The target was a DUF3805 domain-containing protein from Gammaproteobacteria: MNVLETDWWAMALPPEWWGEVDEDEDTVLVGDQDDVGCIEISTLHKADGHFDQAELLRIAGNESEAEQQWQQVELGDFRGWRAAFAEGDAAVREWYVANGSLLLFITYSCDLDNRGMDDGAVDELLDSLTTNR

The starting binder was a 121-residue nanobody: EVQLVESGGGLVQAGGSLRLSCAASGFSFDVYSMDWYRQAPGKQRVVVASIKHDGSTKYSNSVKGRFTISRDNAKNTVYLQMNSLKPEDTAVYYCAAKFLPKPRRRDKAYWGQGTQVTVSS

Structure prediction before any mutation:
């Protein structure tokens, strides 16, 4: 069990999962060795103030292609909104979550034929999210 | 509904100054990146200045040192102070807003309708 750490947050990785943090810690890629799907985690640090749930929902509504009602979710230390939808040949899950001034935009995507295969593992990974601050 | 409304354009002699404003509504202004673009007659629309949510700025080489982008999050407004104007700065100037945590899909931006700046010799 490894820990993927950034300046602002951390997540536990089981042995079959890998993480890549580029030189710009704004984006992190996470996947498994079988290449079924990919998680992308983008980070935004609010200059002043904190995120509340209504603000997160407004951002999600403006930026997402999801047509379904957003559902409340907790991912470790983070709280926010989730949706799932199909886009072309892809199955997509999206999360807009925050803790204080830190926002995470998270996506998981895979081929439609693989829909649901990673769901348990992805949920467990995201439940391990913690703030480093 | 997202709205961006530019103002402050007009006719000015070379060497003069103008200040453009862009009033924004319908989104969480303080977490979006704001840009000024311009489009000269017969040319493509190009970015001239950008300001991120954290206040960091970026300028095209053609305007660096002469133009200053700024934002007032309390007023949901972005500004472009244009000094030492030249005839080649003549263009329609557009305000744009982008959410920079990359959506997995296509880049998405919101645009204003533009304001004309004309610099005469």
């Amino acid at each position: 069990m490894n820990v993927l750490e950034t300046d602002w947050w951390a997540m536990a990785l089981p042995p079959e999962w890998w993480g890549e943090v580029d030189e710009d810690e704004d984006t992190v890629l996470v996947g498994d060795q079988d290449d079924v799907g990919c998680i992308e985690i983008s980070t935004l640090h609010k200059a002043d103030g904190h995120f509340d749930q209504a603000e997160l929902l407004r951002i999600a509504g403006n930026e997402s292609e999801a047509e379904q009602q957003w559902q409340q979710v907790e991912l470790g230390d983070f709280r926010g909104w989730r949706a799932a939808f199909a886009e072309g040949d892809a199955a997509v899950r999206e999360w807009y979550v925050a803790n204080g001034s830190l926002l995470l935009f998270i996506t998981y995507s895979c081929d439609l034929d693989n829909r649901g295969m990673d769901d348990g593992a992805v949920d467990e990974l995201l439940d391990s999210l913690t703030t480093n601050r | 509904e997202v709205q961006l409304v530019e103002s402050g354009g007009g006719l000015v002699q070379a060497g003069g100054s103008l200040r453009l404003s862009c009033a924004a509504s319908g989104f969480s202004f303080d977490v979006y990146s704001m840009d000024w673009y311009r489009q000269a007659p017969g040319k493509q629309r190009v970015v001239v200045a950008s300001i991120k949510h954290d206040g960091s700025t970026k300028y095209s080489n053609s305007v660096k040192g002469r133009f200053t982008i700024s934002r007032d999050n309390a007023k949901n407004t972005v500004y472009l102070q244009m000094n030492s104007l030249k005839p080649e700065d003549t263009a329609v100037y557009y305000c744009a807003a982008k959410f920079l945590p990359k959506p997995r899909r296509r880049d998405k931006a919101y645009w204003g309708q533009g304001t004309q700046v004309t610099v005469s010799s």

The site combined a hydrophobic patch (target Leu44, Phe51, Ile59 and Leu103) with several acidic side chains. Binder Val31 in CDR1, His53 in CDR2 and Phe99 in CDR3 covered the patch. Binder Tyr32 and Tyr110 hydrogen-bonded to target Glu63, while binder Arg105 formed salt bridges with target Glu87 and Glu94.

All structures and outcomes here came from computational prediction, and none was measured. Mutations and headings refer to the binder, and numbering runs sequentially along each chain rather than by an antibody scheme.

## Step 1: Tyr32 and Tyr110

Together, p.Tyr32Asn and p.Tyr110His were expected to lower affinity sharply. Both tyrosines had donated hydrogen bonds to target Glu63, and binder Tyr110 also bonded to the backbone of target Asn62. The shorter replacements may have fallen short of these partners, but the variant could not be placed reliably on the target. The starting design stayed.

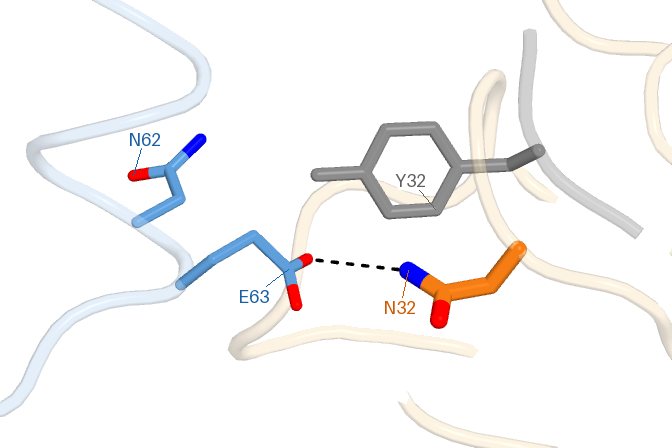
The p.Tyr32Asn mutation, with the old side chain gray, the new one orange, and target Asn62 and Glu63 blue. Throughout, dashed lines are the polar contacts of just the one model drawn; the text follows the consensus of the predictions, so the two can differ.

## Step 2: Gly26 and Tyr32

Consider p.Gly26Ala with p.Tyr32Arg, both in CDR1: they badly hurt predicted binding and were dropped. Binder Gly26 had only grazed target Asn62. Arginine might seem a natural partner for target Glu63, but it lacks the ring that tyrosine had laid against that residue. No dependable structure emerged to test this explanation.

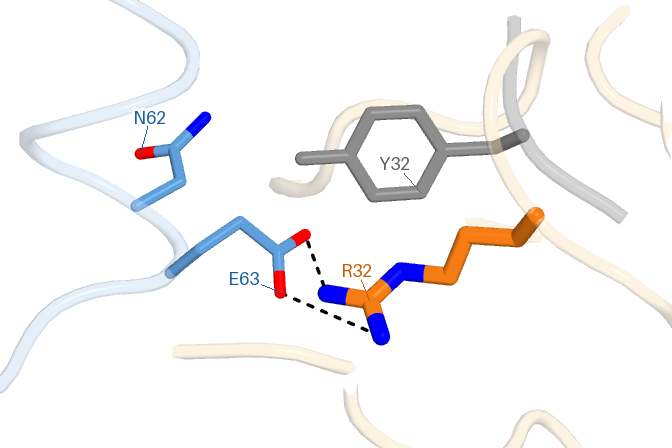
The p.Tyr32Arg mutation beside target Asn62 and Glu63.

## Step 3: Asp30 and His53

Checked in silico, p.Asp30Glu with p.His53Met looked like a downgrade. In CDR1, binder Asp30 had sat near the like charge of target Glu55, whereas the longer glutamate made a salt bridge with target Lys46. Methionine rested against target Leu44 and His45 but lost histidine's hydrogen bond to the latter's backbone. Binder Val31 and Phe99 also lost some packing, so the costs perhaps outweighed the new bridge. Neither mutation was kept.

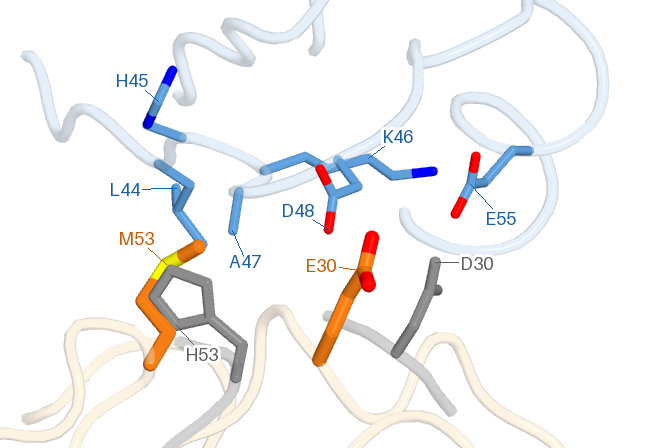
The p.His53Met and p.Asp30Glu mutations with target Leu44, His45, Lys46 and Glu55.

## Step 4: Val31 and Pro101

The pair p.Val31Leu and p.Pro101Leu was expected to weaken affinity greatly and was discarded. Valine had nestled among target Leu44, Lys46 and Phe51, while the CDR3 proline brushed target Ser42 and Phe105. Crowding of the patch or a loosened loop could have been responsible, though the modelled complex was too uncertain to tell.

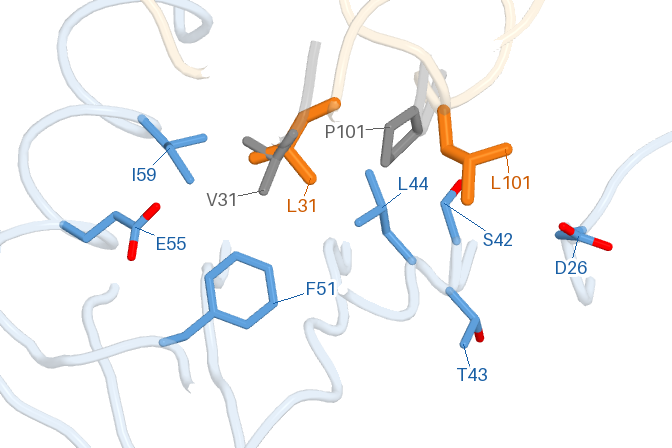
The p.Val31Leu and p.Pro101Leu mutations near target Ser42, Leu44, Phe51 and Ile59.

## Step 5: Asp54 and Phe99

Next came p.Asp54Tyr and p.Phe99Tyr, which severely hurt predicted binding and were set aside. The CDR2 aspartate had no stable partner, but phenylalanine had lain against target Ile59, Glu63 and Leu103. Burying a hydroxyl in such largely nonpolar surroundings can be costly, although without a trustworthy placement this remained conjecture.

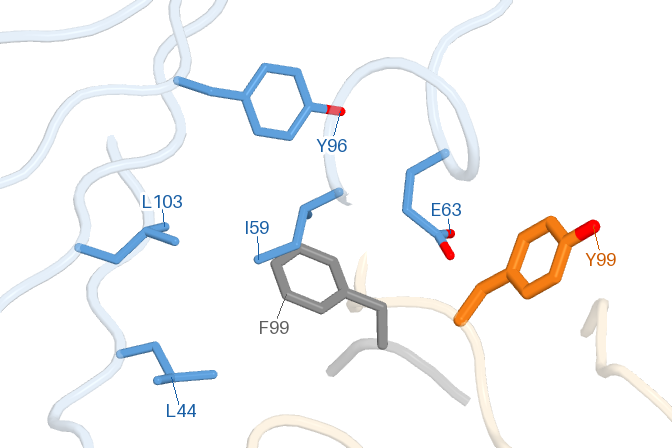
The p.Phe99Tyr variant laid onto the earlier design's pose, with target Leu44, Ile59, Glu63, Tyr96 and Leu103.

## Step 6: Lys102 and Pro103

By computation, p.Lys102Ser with p.Pro103Ile looked like an upgrade. These CDR3 positions had hardly engaged the target. Now serine hydrogen-bonded to target Glu40, while isoleucine lay against target Leu29 and Glu40 and bonded to the latter through its backbone. The backbone of binder Pro101 also gained a hydrogen bond to target Ser42.

Replacing proline frees a backbone NH, which may have helped the loop settle against this target strand, though neither mutation was tested alone. This became the best design so far.

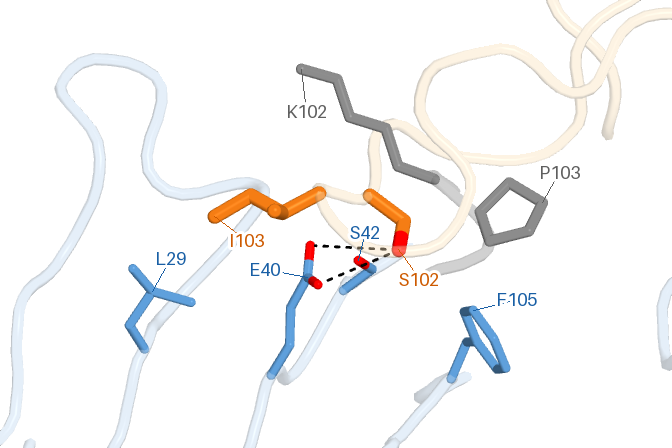
The p.Lys102Ser and p.Pro103Ile mutations with target Leu29, Glu40, Ser42 and Phe105.

## Step 7: His53 and Lys108

Adding p.His53Val and p.Lys108Tyr was expected to lower affinity, so neither was retained. Valine still touched target Leu44 but, like methionine earlier, could not bond to the backbone of target His45. In CDR3, lysine had leaned on target Glu63 and formed a salt bridge with target Glu65, whereas tyrosine found no lasting contact. Either polar loss could have mattered.

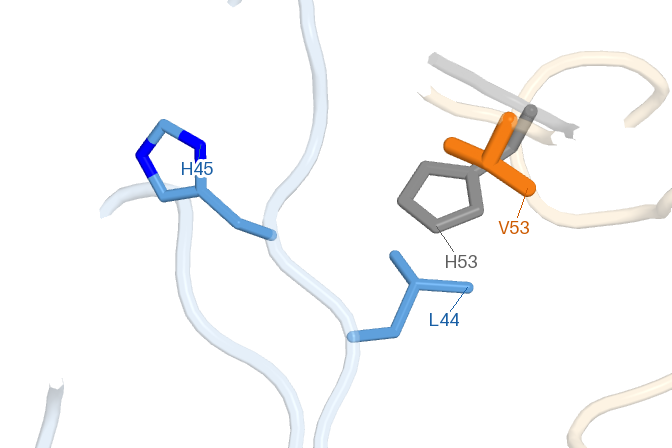
The p.His53Val mutation beside target Leu44 and His45.

## Step 8: Arg104 and Arg106

Take p.Arg104Leu with p.Arg106Pro in CDR3: they helped predicted binding. Leucine gave up a salt bridge with target Glu87 but kept contact with target Val92 and added target Thr107, both plausible neighbours for a nonpolar side chain. Binder Arg105 took over the bridge, and binder Leu100 reached target Phe105, although some contacts disappeared, including the bond from binder Ser102 to target Glu40.

Position 106 had no consistent partner before or after, so any benefit from proline probably came through loop shape. This variant became the best design so far.

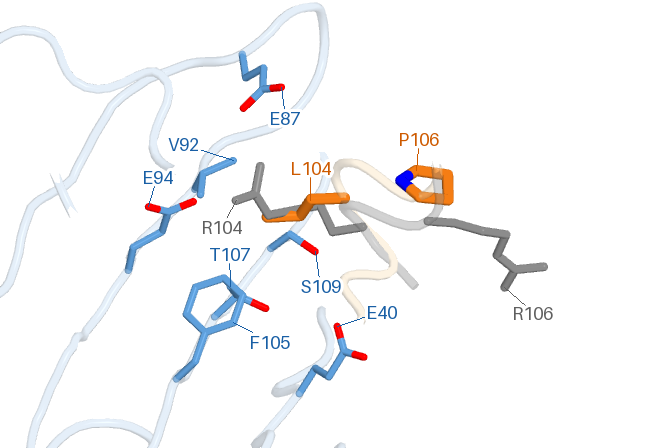
The p.Arg104Leu and p.Arg106Pro mutations near target Glu87, Val92, Glu94 and Thr107.

## Step 9: Phe27 and Tyr32

Modelled on the new best design, p.Phe27Arg with p.Tyr32Asn looked like a major downgrade and was rejected. The CDR1 phenylalanine had only skimmed target Asn62, making the loss of tyrosine's hold on target Glu63 the likelier cause. The prediction gave no credible arrangement to inspect.

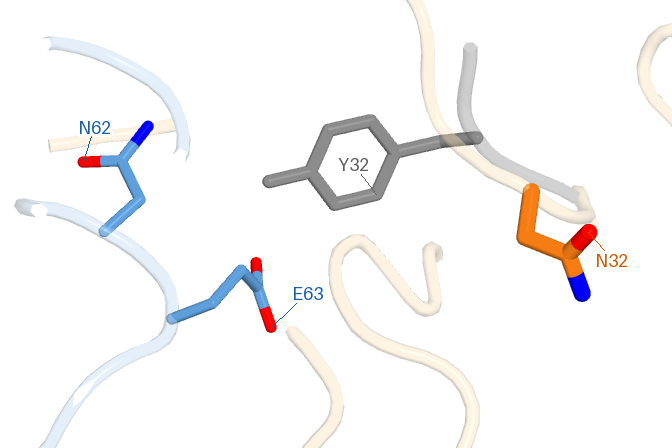
The p.Tyr32Asn variant superimposed on the earlier design's pose, with target Asn62 and Glu63.

## Step 10: Phe27 and Tyr32

Combining p.Phe27Tyr and p.Tyr32Ser was expected to reduce affinity steeply. Serine lost both the hydrogen bond and the packing with target Glu63, which the new binder Tyr27 scarcely reached. A tyrosine elsewhere in CDR1 apparently could not stand in for binder Tyr32. The best design so far was unchanged.

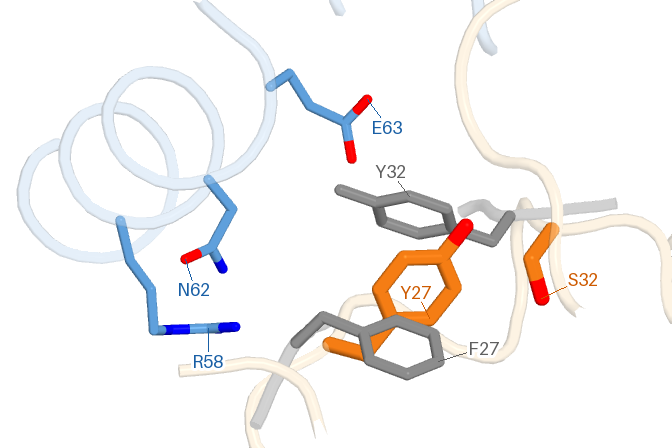
The p.Phe27Tyr and p.Tyr32Ser mutations with target Arg58, Asn62 and Glu63.

## Step 11: Phe99 and Ser102

As for p.Phe99Trp with p.Ser102Thr, they hurt modelled binding and were dropped. Tryptophan kept phenylalanine's contacts and added target Leu44 and Leu103, while threonine met target Phe105. However, binder Leu104 lost target Thr107, and binder Arg105 lost its bond to the backbone of target Glu63. Extra bulk may have improved local packing while displacing the rest of CDR3.

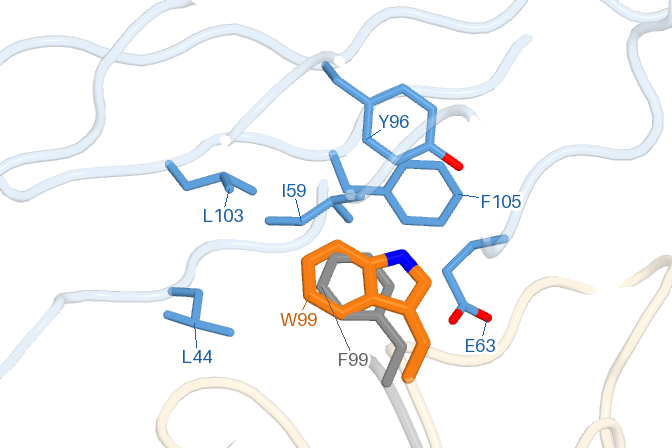
The p.Phe99Trp mutation among target Leu44, Ile59, Glu63, Tyr96, Leu103 and Phe105.

## Step 12: Phe27 and Arg105

In silico, p.Phe27Trp with p.Arg105Tyr looked like a wash. Tryptophan remained at the fringe, near target Asn62. Tyrosine surrendered arginine's salt bridges with target Glu87 and Glu94 but hydrogen-bonded to the latter and to the backbone of target Glu65. A long, neutral donor thus seemed able to replace the charge. The best design so far stayed in place.

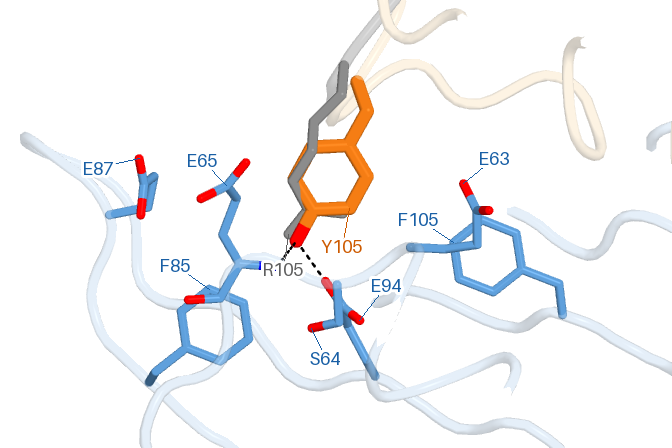
The p.Arg105Tyr mutation near target Ser64, Glu65, Glu87 and Glu94.

## Step 13: Tyr32 and Arg105

Introducing p.Tyr32Phe and p.Arg105Lys was expected to cut affinity heavily. Phenylalanine still lay against target Glu63 but had no hydroxyl to bond with it. Lysine paired with target Glu65 instead of Glu87 and Glu94. Both swaps, though conservative, removed specific polar contacts, and their effects could not be separated. Neither was carried forward.

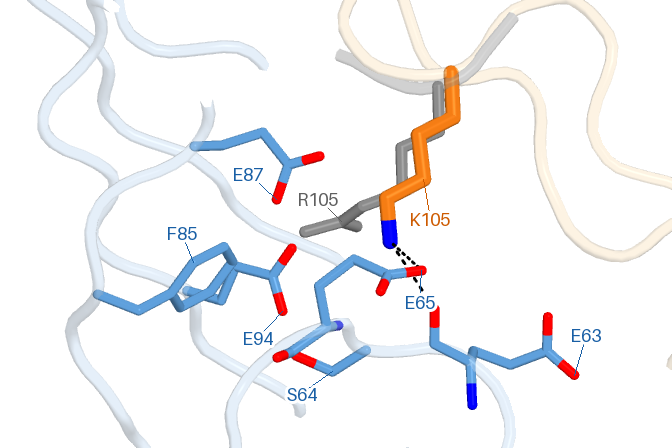
The p.Arg105Lys mutation near target Glu63, Glu65, Glu87 and Glu94.

## Step 14: Val31 and Arg105

Now consider p.Val31Gln with p.Arg105Asn: they greatly harmed predicted binding and were discarded. The complex was too uncertain to read. Glutamine may have been too long and polar for valine's place by target Leu44 and Phe51, and asparagine too short to reach target Glu94.

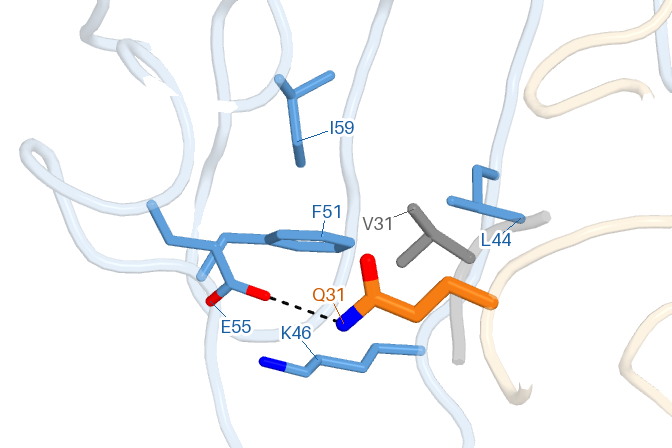
The p.Val31Gln mutation with target Leu44, Lys46, Phe51, Glu55 and Ile59.

## Step 15: Ser28 and Ser102

When modelled, p.Ser28Lys with p.Ser102Asp looked like a large downgrade. In CDR1, lysine replaced serine's hydrogen bond to target Glu55 with a salt bridge, but approached the positive target Lys46. Aspartate brought negative charge close to target Glu40 and Glu94. Repulsion at either position plausibly outweighed the gain, and both serines were retained.

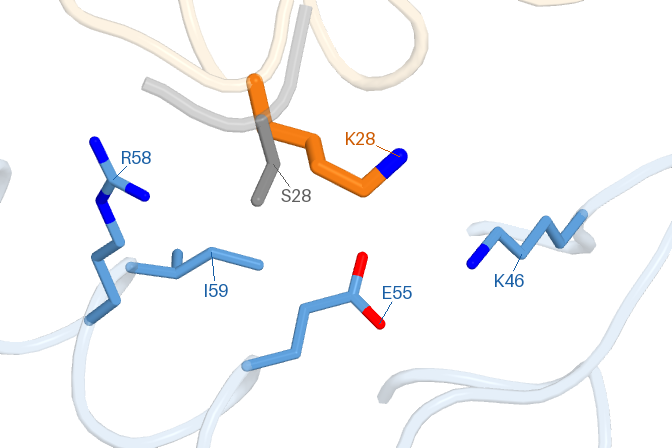
The p.Ser28Lys mutation beside target Lys46, Glu55, Arg58 and Ile59.

## Step 16: Gly26 and Phe99

Together, p.Gly26Asp and p.Phe99Tyr were expected to lower affinity drastically and were not kept. Aspartate lost glycine's backbone hydrogen bond to target Asn62. Tyrosine still touched target Glu63 but left target Ile59, Tyr96 and Phe105. As in step 5, the hydroxyl may have suited the patch poorly, though it was never tested alone.

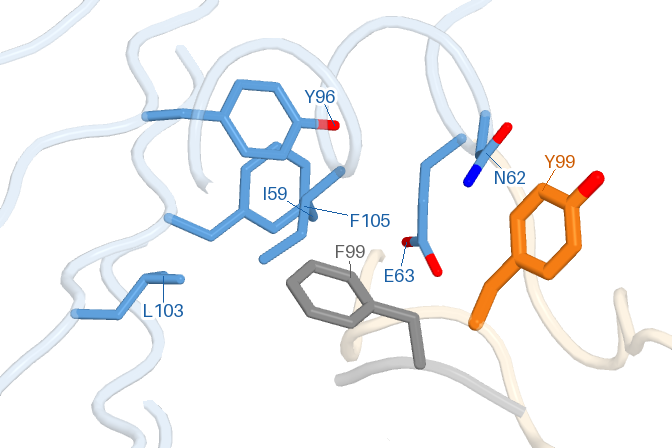
The p.Phe99Tyr mutation with target Ile59, Glu63, Tyr96 and Phe105.

## The resulting design

The best design overall came from step 8 and was predicted to bind far better than the start. It carried p.Lys102Ser, p.Pro103Ile, p.Arg104Leu and p.Arg106Pro.

Its sequence was: EVQLVESGGGLVQAGGSLRLSCAASGFSFDVYSMDWYRQAPGKQRVVVASIKHDGSTKYSNSVKGRFTISRDNAKNTVYLQMNSLKPEDTAVYYCAAKFLPSILRPDKAYWGQGTQVTVSS

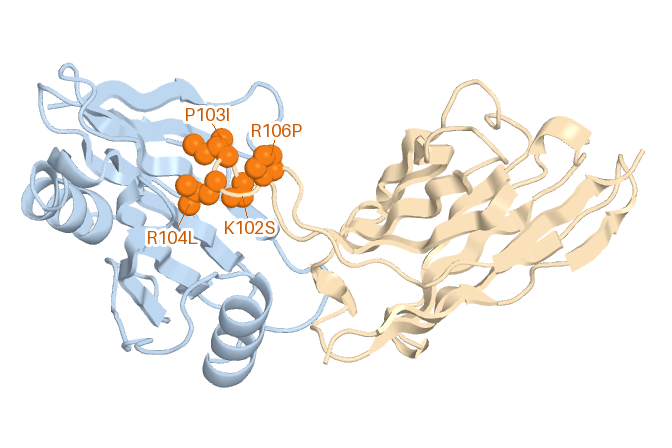
The whole final complex, with the target pale blue, the binder pale orange and the side chains that differ from the start as orange spheres.

## What this target wants

Because mutations came in pairs, preferences at single positions remained inferences. The predictions favored a closely fitted hydrophobic centre, with compact binder Val31 against target Leu44 and Phe51, and binder Phe99 against target Ile59, Tyr96 and Phe105. Around it, they favored binder Tyr32 and Tyr110 bonding to target Glu63, with binder Ser28, His53 and Lys108 left in place.

In the binder's CDR3, they favored a small, neutral residue at 102, an aliphatic one with a free backbone NH at 103, and leucine at 104 together with proline at 106. Position 105 suited a long hydrogen-bond donor, arginine or tyrosine, that reached target Glu94.

The predictions argued against replacing binder Tyr32, adding bulk or polarity at binder positions 31 and 99, and putting negative charge beside target Glu40 and Glu94.